The starting design is a 64-residue minibinder that lays two helices against the helical face of a bacterial four-helix bundle protein. Every structure here is computed, and every statement about binding rests on a prediction of the interface rather than a measurement.

Target sequence: MSYIYEKLDVWQKAIQFAGDVIESVSRMSSKDHHQEVLQKTEGSAANIAGAIAMGKSYSSKHDFARHLYQSRGSLYKTMTLLELLKRKHLITEEIFADFDSRGNQLTAMLTALIKSIYAPKSDNGKQPS

Starting design: MAIEPKTPEERERLERALEAAVSAVQQHKSPRVRAVLAQAIAQAFGLDPEAFLEDLREKLKELQ

Predicted complex (target, then binder):
């Protein structure tokens, strides 16, 4: 998969994941006195997308990678907060399992994209001099 | 504070990235989702979130 498709795919997955988490959590915040943890979950999820969006403003792959690291950090925080919400019975195990699966996929995509930016040139039959 | 581009090319790229992010936010149907995403984008770009959200709501009618 080319870097162009990888960048587009991770962006689409991140904004979709973030939006779905925010929508799910926001339905609870109007009826629950755990407002602070719910708002932290919303903000952390949104930061996944915000970091990628900012990173896209750079032409440098290494500058982009720095923002991908920030996005992945926000994703780890979001998954931790989602597990806390599950343990408090604020989201169901089915909802958590769905977000956990999608979050792990997005983590793998971010990690692979970061690695592709820092990987040495491939020598698939061609030797560097 | 805000990210400060060092060249005209960096400034244009920053503006295009911000416009693309705004467009993506506007595609979400939920006003709550749009507001939370817009706040995070403003913070990532070093903009004041409250001022950005006010500007975004007004400029949405003028942007294509």
């Amino acid at each position: 998969m080319s870097y162009i498709y990888e960048k587009l795919d991770v962006w689409q997955k991140a904004i979709q994941f973030a939006g779905d988490v925010i929508e799910s959590v926001s339905r609870m915040s109007s009826k629950d006195h755990h407002q602070e943890v719910l708002q932290k979950t919303e903000g952390s999820a949104a930061n996944i997308a915000g970091a990628i969006a900012m990173g896209k403003s750079y032409s440098s792959k290494h500058d982009f990678a720095r923002h991908l690291y920030q996005s992945r950090g926000s994703l780890y925080k979001t998954m931790t907060l989602l597990e806390l919400l599950k343990r408090k019975h604020l989201i169901t195990e089915e909802i958590f399992a769905d977000f956990d699966s999608r979050g792990n996929q997005l983590t793998a995509m971010l990690t692979a994209l970061i690695k592709s930016i820092y990987a040495p040139k491939s020598d698939n039959g061609k030797q560097p001099s | 504070m805000a990210i400060e581009p060092k060249t005209p090319e960096e400034r244009e790229r920053l503006e295009r990235a911000l416009e693309a992010a705004v467009s993506a936010v506007q595609q979400h149907k939920s006003p709550r989702v749009r507001a939370v995403l817009a706040q995070a984008i403003a913070q990532a770009f070093g903009l004041d979130p409250e001022a950005f959200l006010e500007d975004l709501r007004e400029k949405l009618k003028e942007l294509q």

The binder's second helix makes most of the contacts. Its Val33, Val36 and Leu37 gather around target Ile22, while Ala40, Ala44 and Phe45 cover a stretch of the target from Ala46 to Met54. Binder Arg32 forms a salt bridge with target Glu42. From the first helix, Ala24 meets target Trp11 and Ile15, and Arg13 and Ala17 reach the target around Lys56 to Ser59. All mutations below are in the binder, and each variant is built on the best design so far.

The first variant, A44L, enlarges a second-helix alanine that rests on target Gly50. Swapping in leucine is predicted to leave the design a weaker binder. The variant has no dependable pose, so its contacts are unknown. Glycine lets a neighboring helix come very close, and leucine probably needs more room than that approach allows.

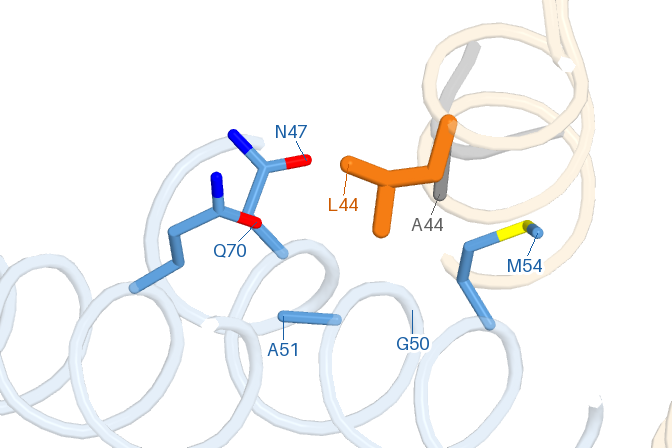
A44L laid onto the earlier design's pose near target Asn47, Gly50, Ala51 and Met54, with the old side chain gray, the new one orange and target residues blue. Here and below, any dashes link polar atoms that lie close in one sampled model; the text follows the consensus of the predictions, so the two can differ.

V33I adds one carbon to a valine seated against target Gly19, Ile22 and Glu23. With this mutation, the binder is expected to bind much less tightly. Its position on the target becomes uncertain. Since the chemistry hardly changes, size is the likely cause: valine may already fill the space over Gly19.

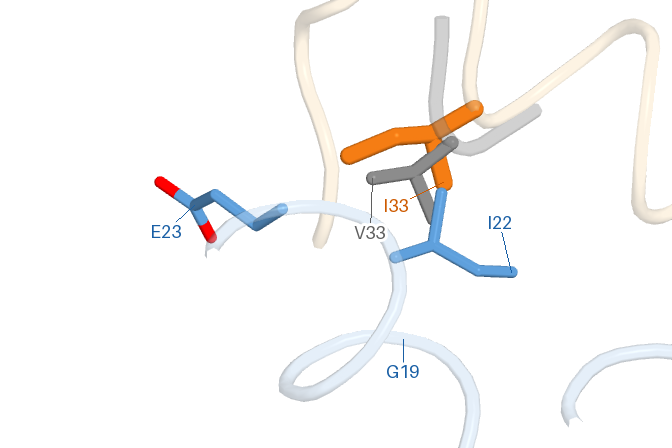
V33I with target Gly19, Ile22 and Glu23.

R32K and A44V come together, replacing the arginine that touches target Ser26 and pairs with Glu42, and the alanine over Gly50. In the model, the pair appears to impair binding. No reliable pose emerges. Lysine keeps the charge but has less reach and fewer hydrogen-bond donors, and valine may crowd Gly50. Either could be responsible.

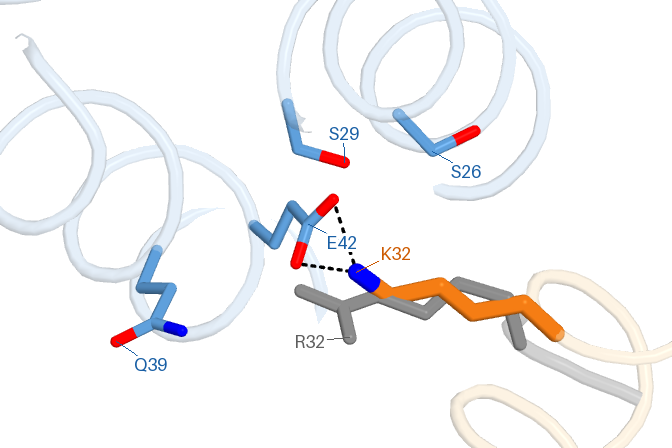
R32K with target Ser26, Ser29, Gln39 and Glu42.

The next variant combines I3F, at a loop residue lying against target Met54, with R32E at the salt bridge. Next to the best design so far, it is predicted to bind far worse. It cannot be placed with confidence. A glutamate facing target Glu42 would turn attraction into repulsion, although the bulkier phenylalanine may also contribute.

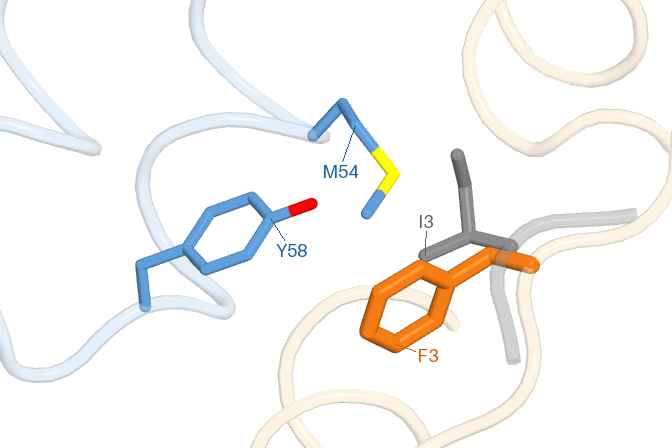
I3F laid onto the earlier design's pose, with target Met54 and Tyr58.

A21L enlarges a first-helix alanine that only grazes target Ala53, and R32I puts a hydrocarbon side chain in place of the partner of target Glu42. Together they are expected to make a much weaker binder. The model offers no trustworthy contacts. Isoleucine cannot form the salt bridge and leucine may not fit at position 21, but the two effects cannot be separated.

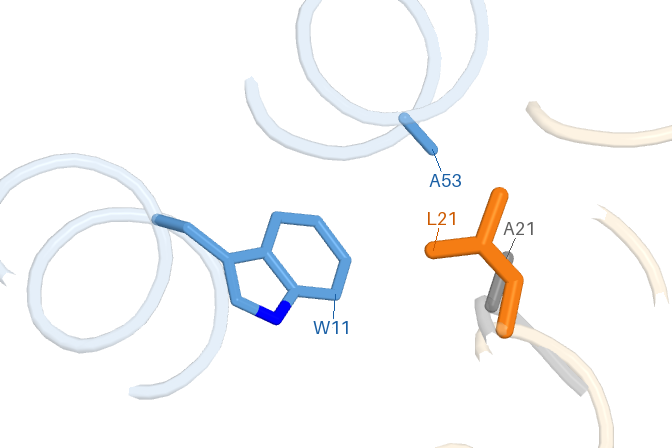
A21L laid onto the earlier design's pose, with target Trp11 and Ala53.

R13K changes a first-helix arginine that leans on target Ser59. With lysine there, the binder is expected to bind less tightly. The pose is unsettled, and the one original contact does little to explain why so mild a change matters.

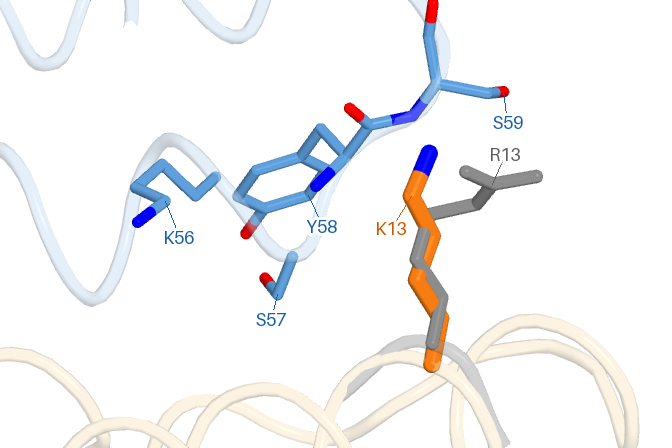
R13K laid onto the earlier design's pose, with target Lys56, Ser57, Tyr58 and Ser59.

R32I, at the salt bridge, is now paired with Q43L, at a second-helix glutamine that makes no lasting contact with the target. This combination appears to impair binding in the model. There is no well-defined pose to inspect. Losing the charge opposite target Glu42 is a plausible cause, though Q43L is not tested alone.

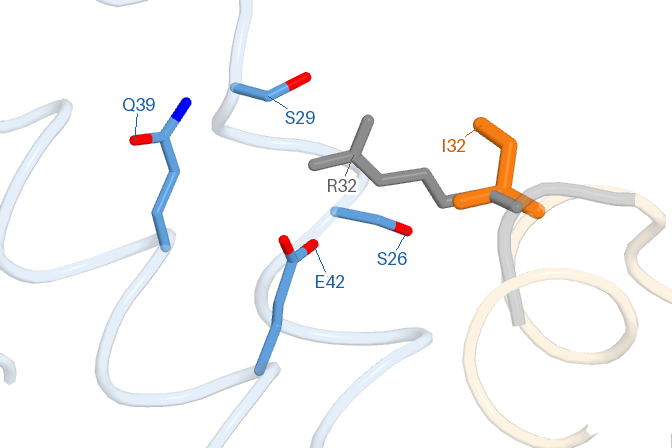
R32I with target Ser26, Ser29, Gln39 and Glu42.

H28F alters the loop between the binder's helices, where histidine just brushes target Ile15 and Gly19. Compared with the starting design, this variant is predicted to bind far better. Phenylalanine settles against target Ile15, Gln16 and Gly19, while binder Arg32 loses its contact with Ser26 but keeps its salt bridge. A larger, nonpolar ring probably covers the isoleucine and the exposed backbone at the glycine better than polar histidine does. H28F is carried forward, making this the best design so far.

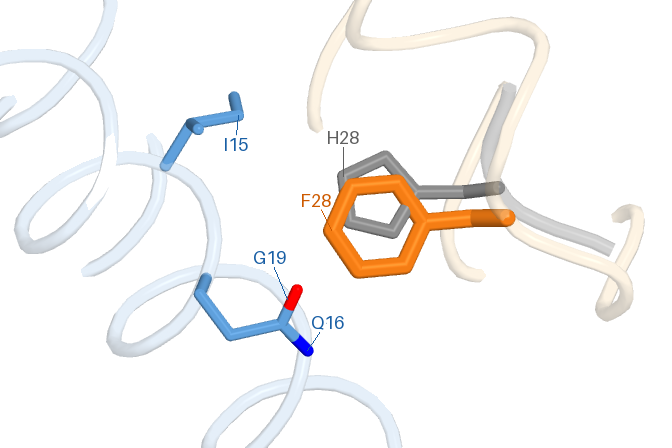
H28F with target Ile15, Gln16 and Gly19.

R16K replaces a first-helix arginine that has no consistent partner on the target. Swapping in lysine should, by prediction, leave an about equally good binder. Lysine finds no partner either, and keeping the charge at an unengaged position would be expected to change little. Arg16 stays.

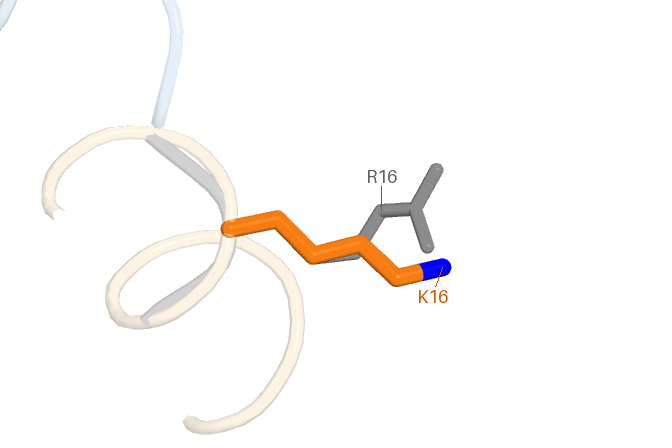
R16K, with no target residue close enough to be drawn.

I3L rearranges the branching of the loop side chain that touches target Met54. With leucine, the binder is expected to bind about as tightly. The Met54 contact persists, suggesting that either shape suits it. Ile3 is retained.

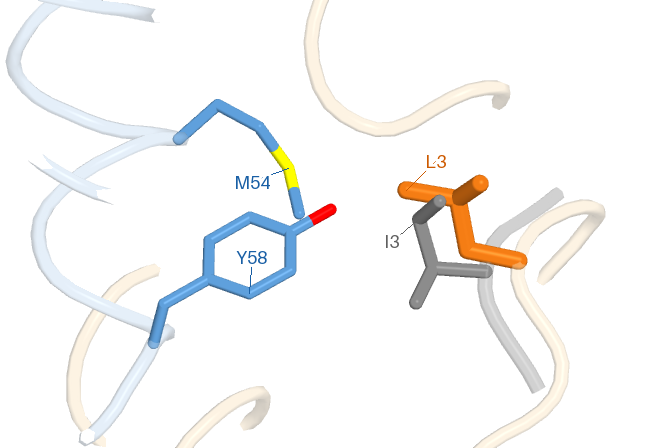
I3L with target Met54 and Tyr58.

R32Q is a single mutation of the arginine paired with target Glu42. As modeled, it appears to impair binding severely. The binder no longer has a clear placement. Glutamine is polar but shorter and uncharged, so this variant gives the most direct evidence that the salt bridge matters. It agrees with the earlier variants that replaced Arg32, all of which were predicted to bind worse.

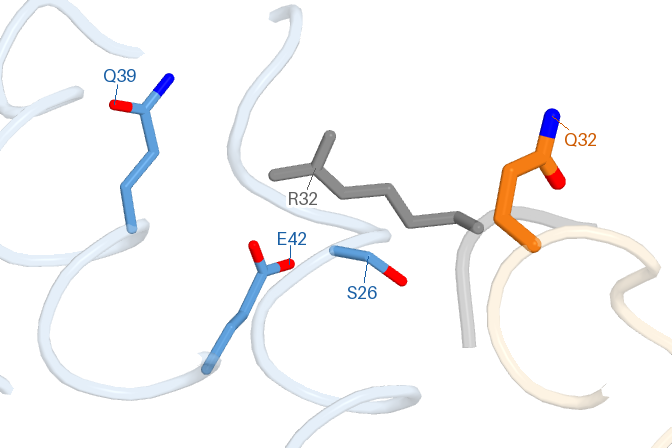
R32Q with target Ser26, Gln39 and Glu42.

I3S puts a small polar residue in place of the isoleucine on target Met54. Next to the best design so far, the variant is predicted to bind about equally well. Serine makes no stable contact with the target, which implies that the packing at position 3 contributes little. The mutation is not kept.

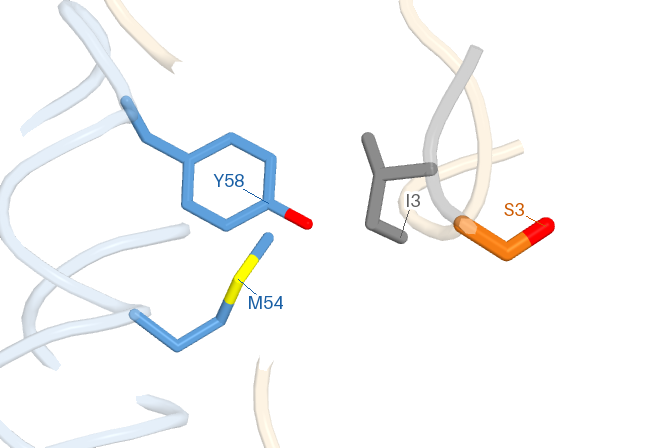
I3S with target Met54 and Tyr58.

F28Y adds a hydroxyl to the ring lying on target Ile15, Gln16 and Gly19. Swapping in tyrosine is predicted to leave a much weaker binder. Its pose is unreliable. The hydroxyl may lack room or be buried without a hydrogen-bond partner. Together with the histidine result, this suggests that the site prefers a wholly nonpolar ring.

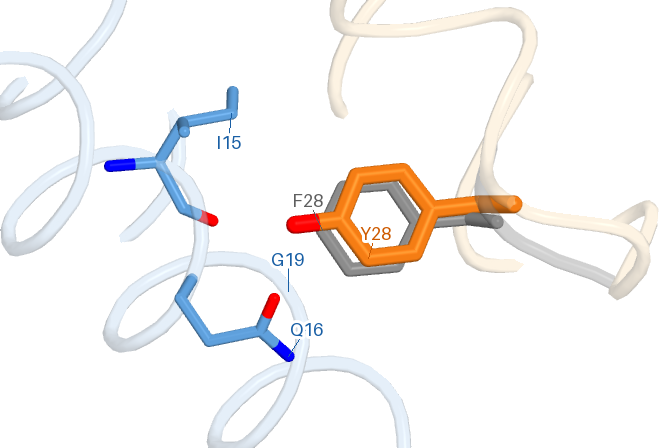
F28Y laid onto the earlier design's pose, with target Ile15, Gln16 and Gly19.

A17H changes an alanine against target Lys56 and Ser57, and L37R changes a leucine among target Ile15, Ile22 and Ala46. With both, the binder is expected to bind much less tightly. The model does not settle on a binding position. Burying arginine in that hydrophobic patch is probably costly, but histidine could also crowd its neighbors.

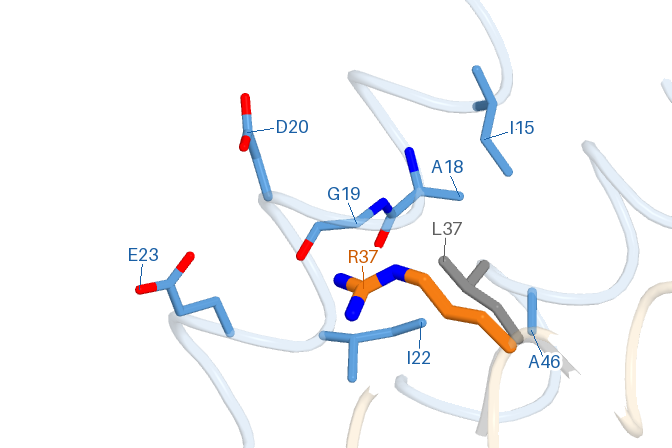
L37R laid onto the earlier design's pose, with target residues including Ile15, Gly19, Ile22 and Ala46.

I3V shortens the side chain on target Met54, while I41R replaces a second-helix isoleucine that lightly touches target Gly50. The modeled pair appears to impair binding greatly. No contacts can be read with confidence. Because position 3 tolerates both leucine and serine, I41R is the likelier cause, perhaps by disturbing the binder's own packing or forcing a charge against the target helix.

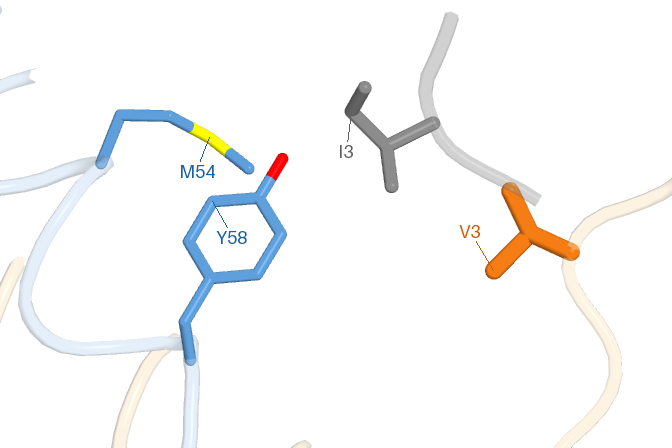
I3V laid onto the earlier design's pose, with target Met54 and Tyr58.

A40N and Q43K both fall in the second helix, where the alanine rests on target Ala46 and the glutamine has no regular partner. Next to the best design so far, this variant is predicted to bind better. Asn40 still touches Ala46 and Lys43 remains unengaged, so the contact changes lie elsewhere. Binder Arg16 now meets target Ser57, Ala20 meets Trp11, and Gln27 hydrogen-bonds to Gln12. Binder Ile3 leaves target Met54, and Arg13 leaves Ser57 and Ser59. This suggests a small shift in how the binder sits, which cannot be assigned to either mutation alone. Both are carried forward.

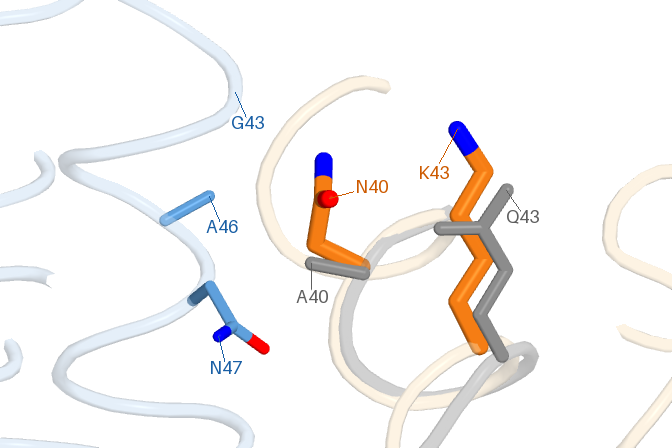
A40N and Q43K with target Gly43, Ala46 and Asn47.

The best design overall carries H28F, A40N and Q43K. It has a confidently modeled interface and is predicted to bind far better than the starting design.

Final design: MAIEPKTPEERERLERALEAAVSAVQQFKSPRVRAVLAQNIAKAFGLDPEAFLEDLREKLKELQ

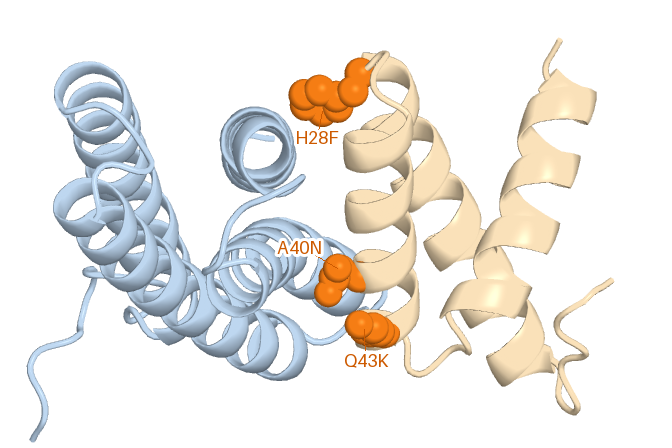
The whole final complex, with the target pale blue, the binder pale orange and the side chains that differ from the start shown as orange spheres.

Against this target, the predictions favor a closely fitted nonpolar center with polar contacts at its edges. The clearest preferences are phenylalanine at binder position 28, over target Ile15, Gln16 and Gly19, and arginine at 32, opposite Glu42. Between them, binder Val33, Val36 and Leu37 surround target Ile22, with valine preferred to isoleucine at 33. Alanine is favored at 44, over target Gly50, and Asn40 with Lys43 is favored as a pair. The final model also uses binder Ala20 and Ala24 on target Trp11, Gln27 on Gln12 and Gln16, and Phe45 on Ala53, Met54 and Ser57, though these positions were never varied. Position 3 accepts leucine or serine, and lysine was neutral at 16 before that position gained its contact.

The predictions argue against extra bulk at 33 or 44, a polar ring at 28, replacing Arg32, and lysine at 13. Arginine at 37 or 41 also looks unfavorable, although each was tried only alongside another mutation.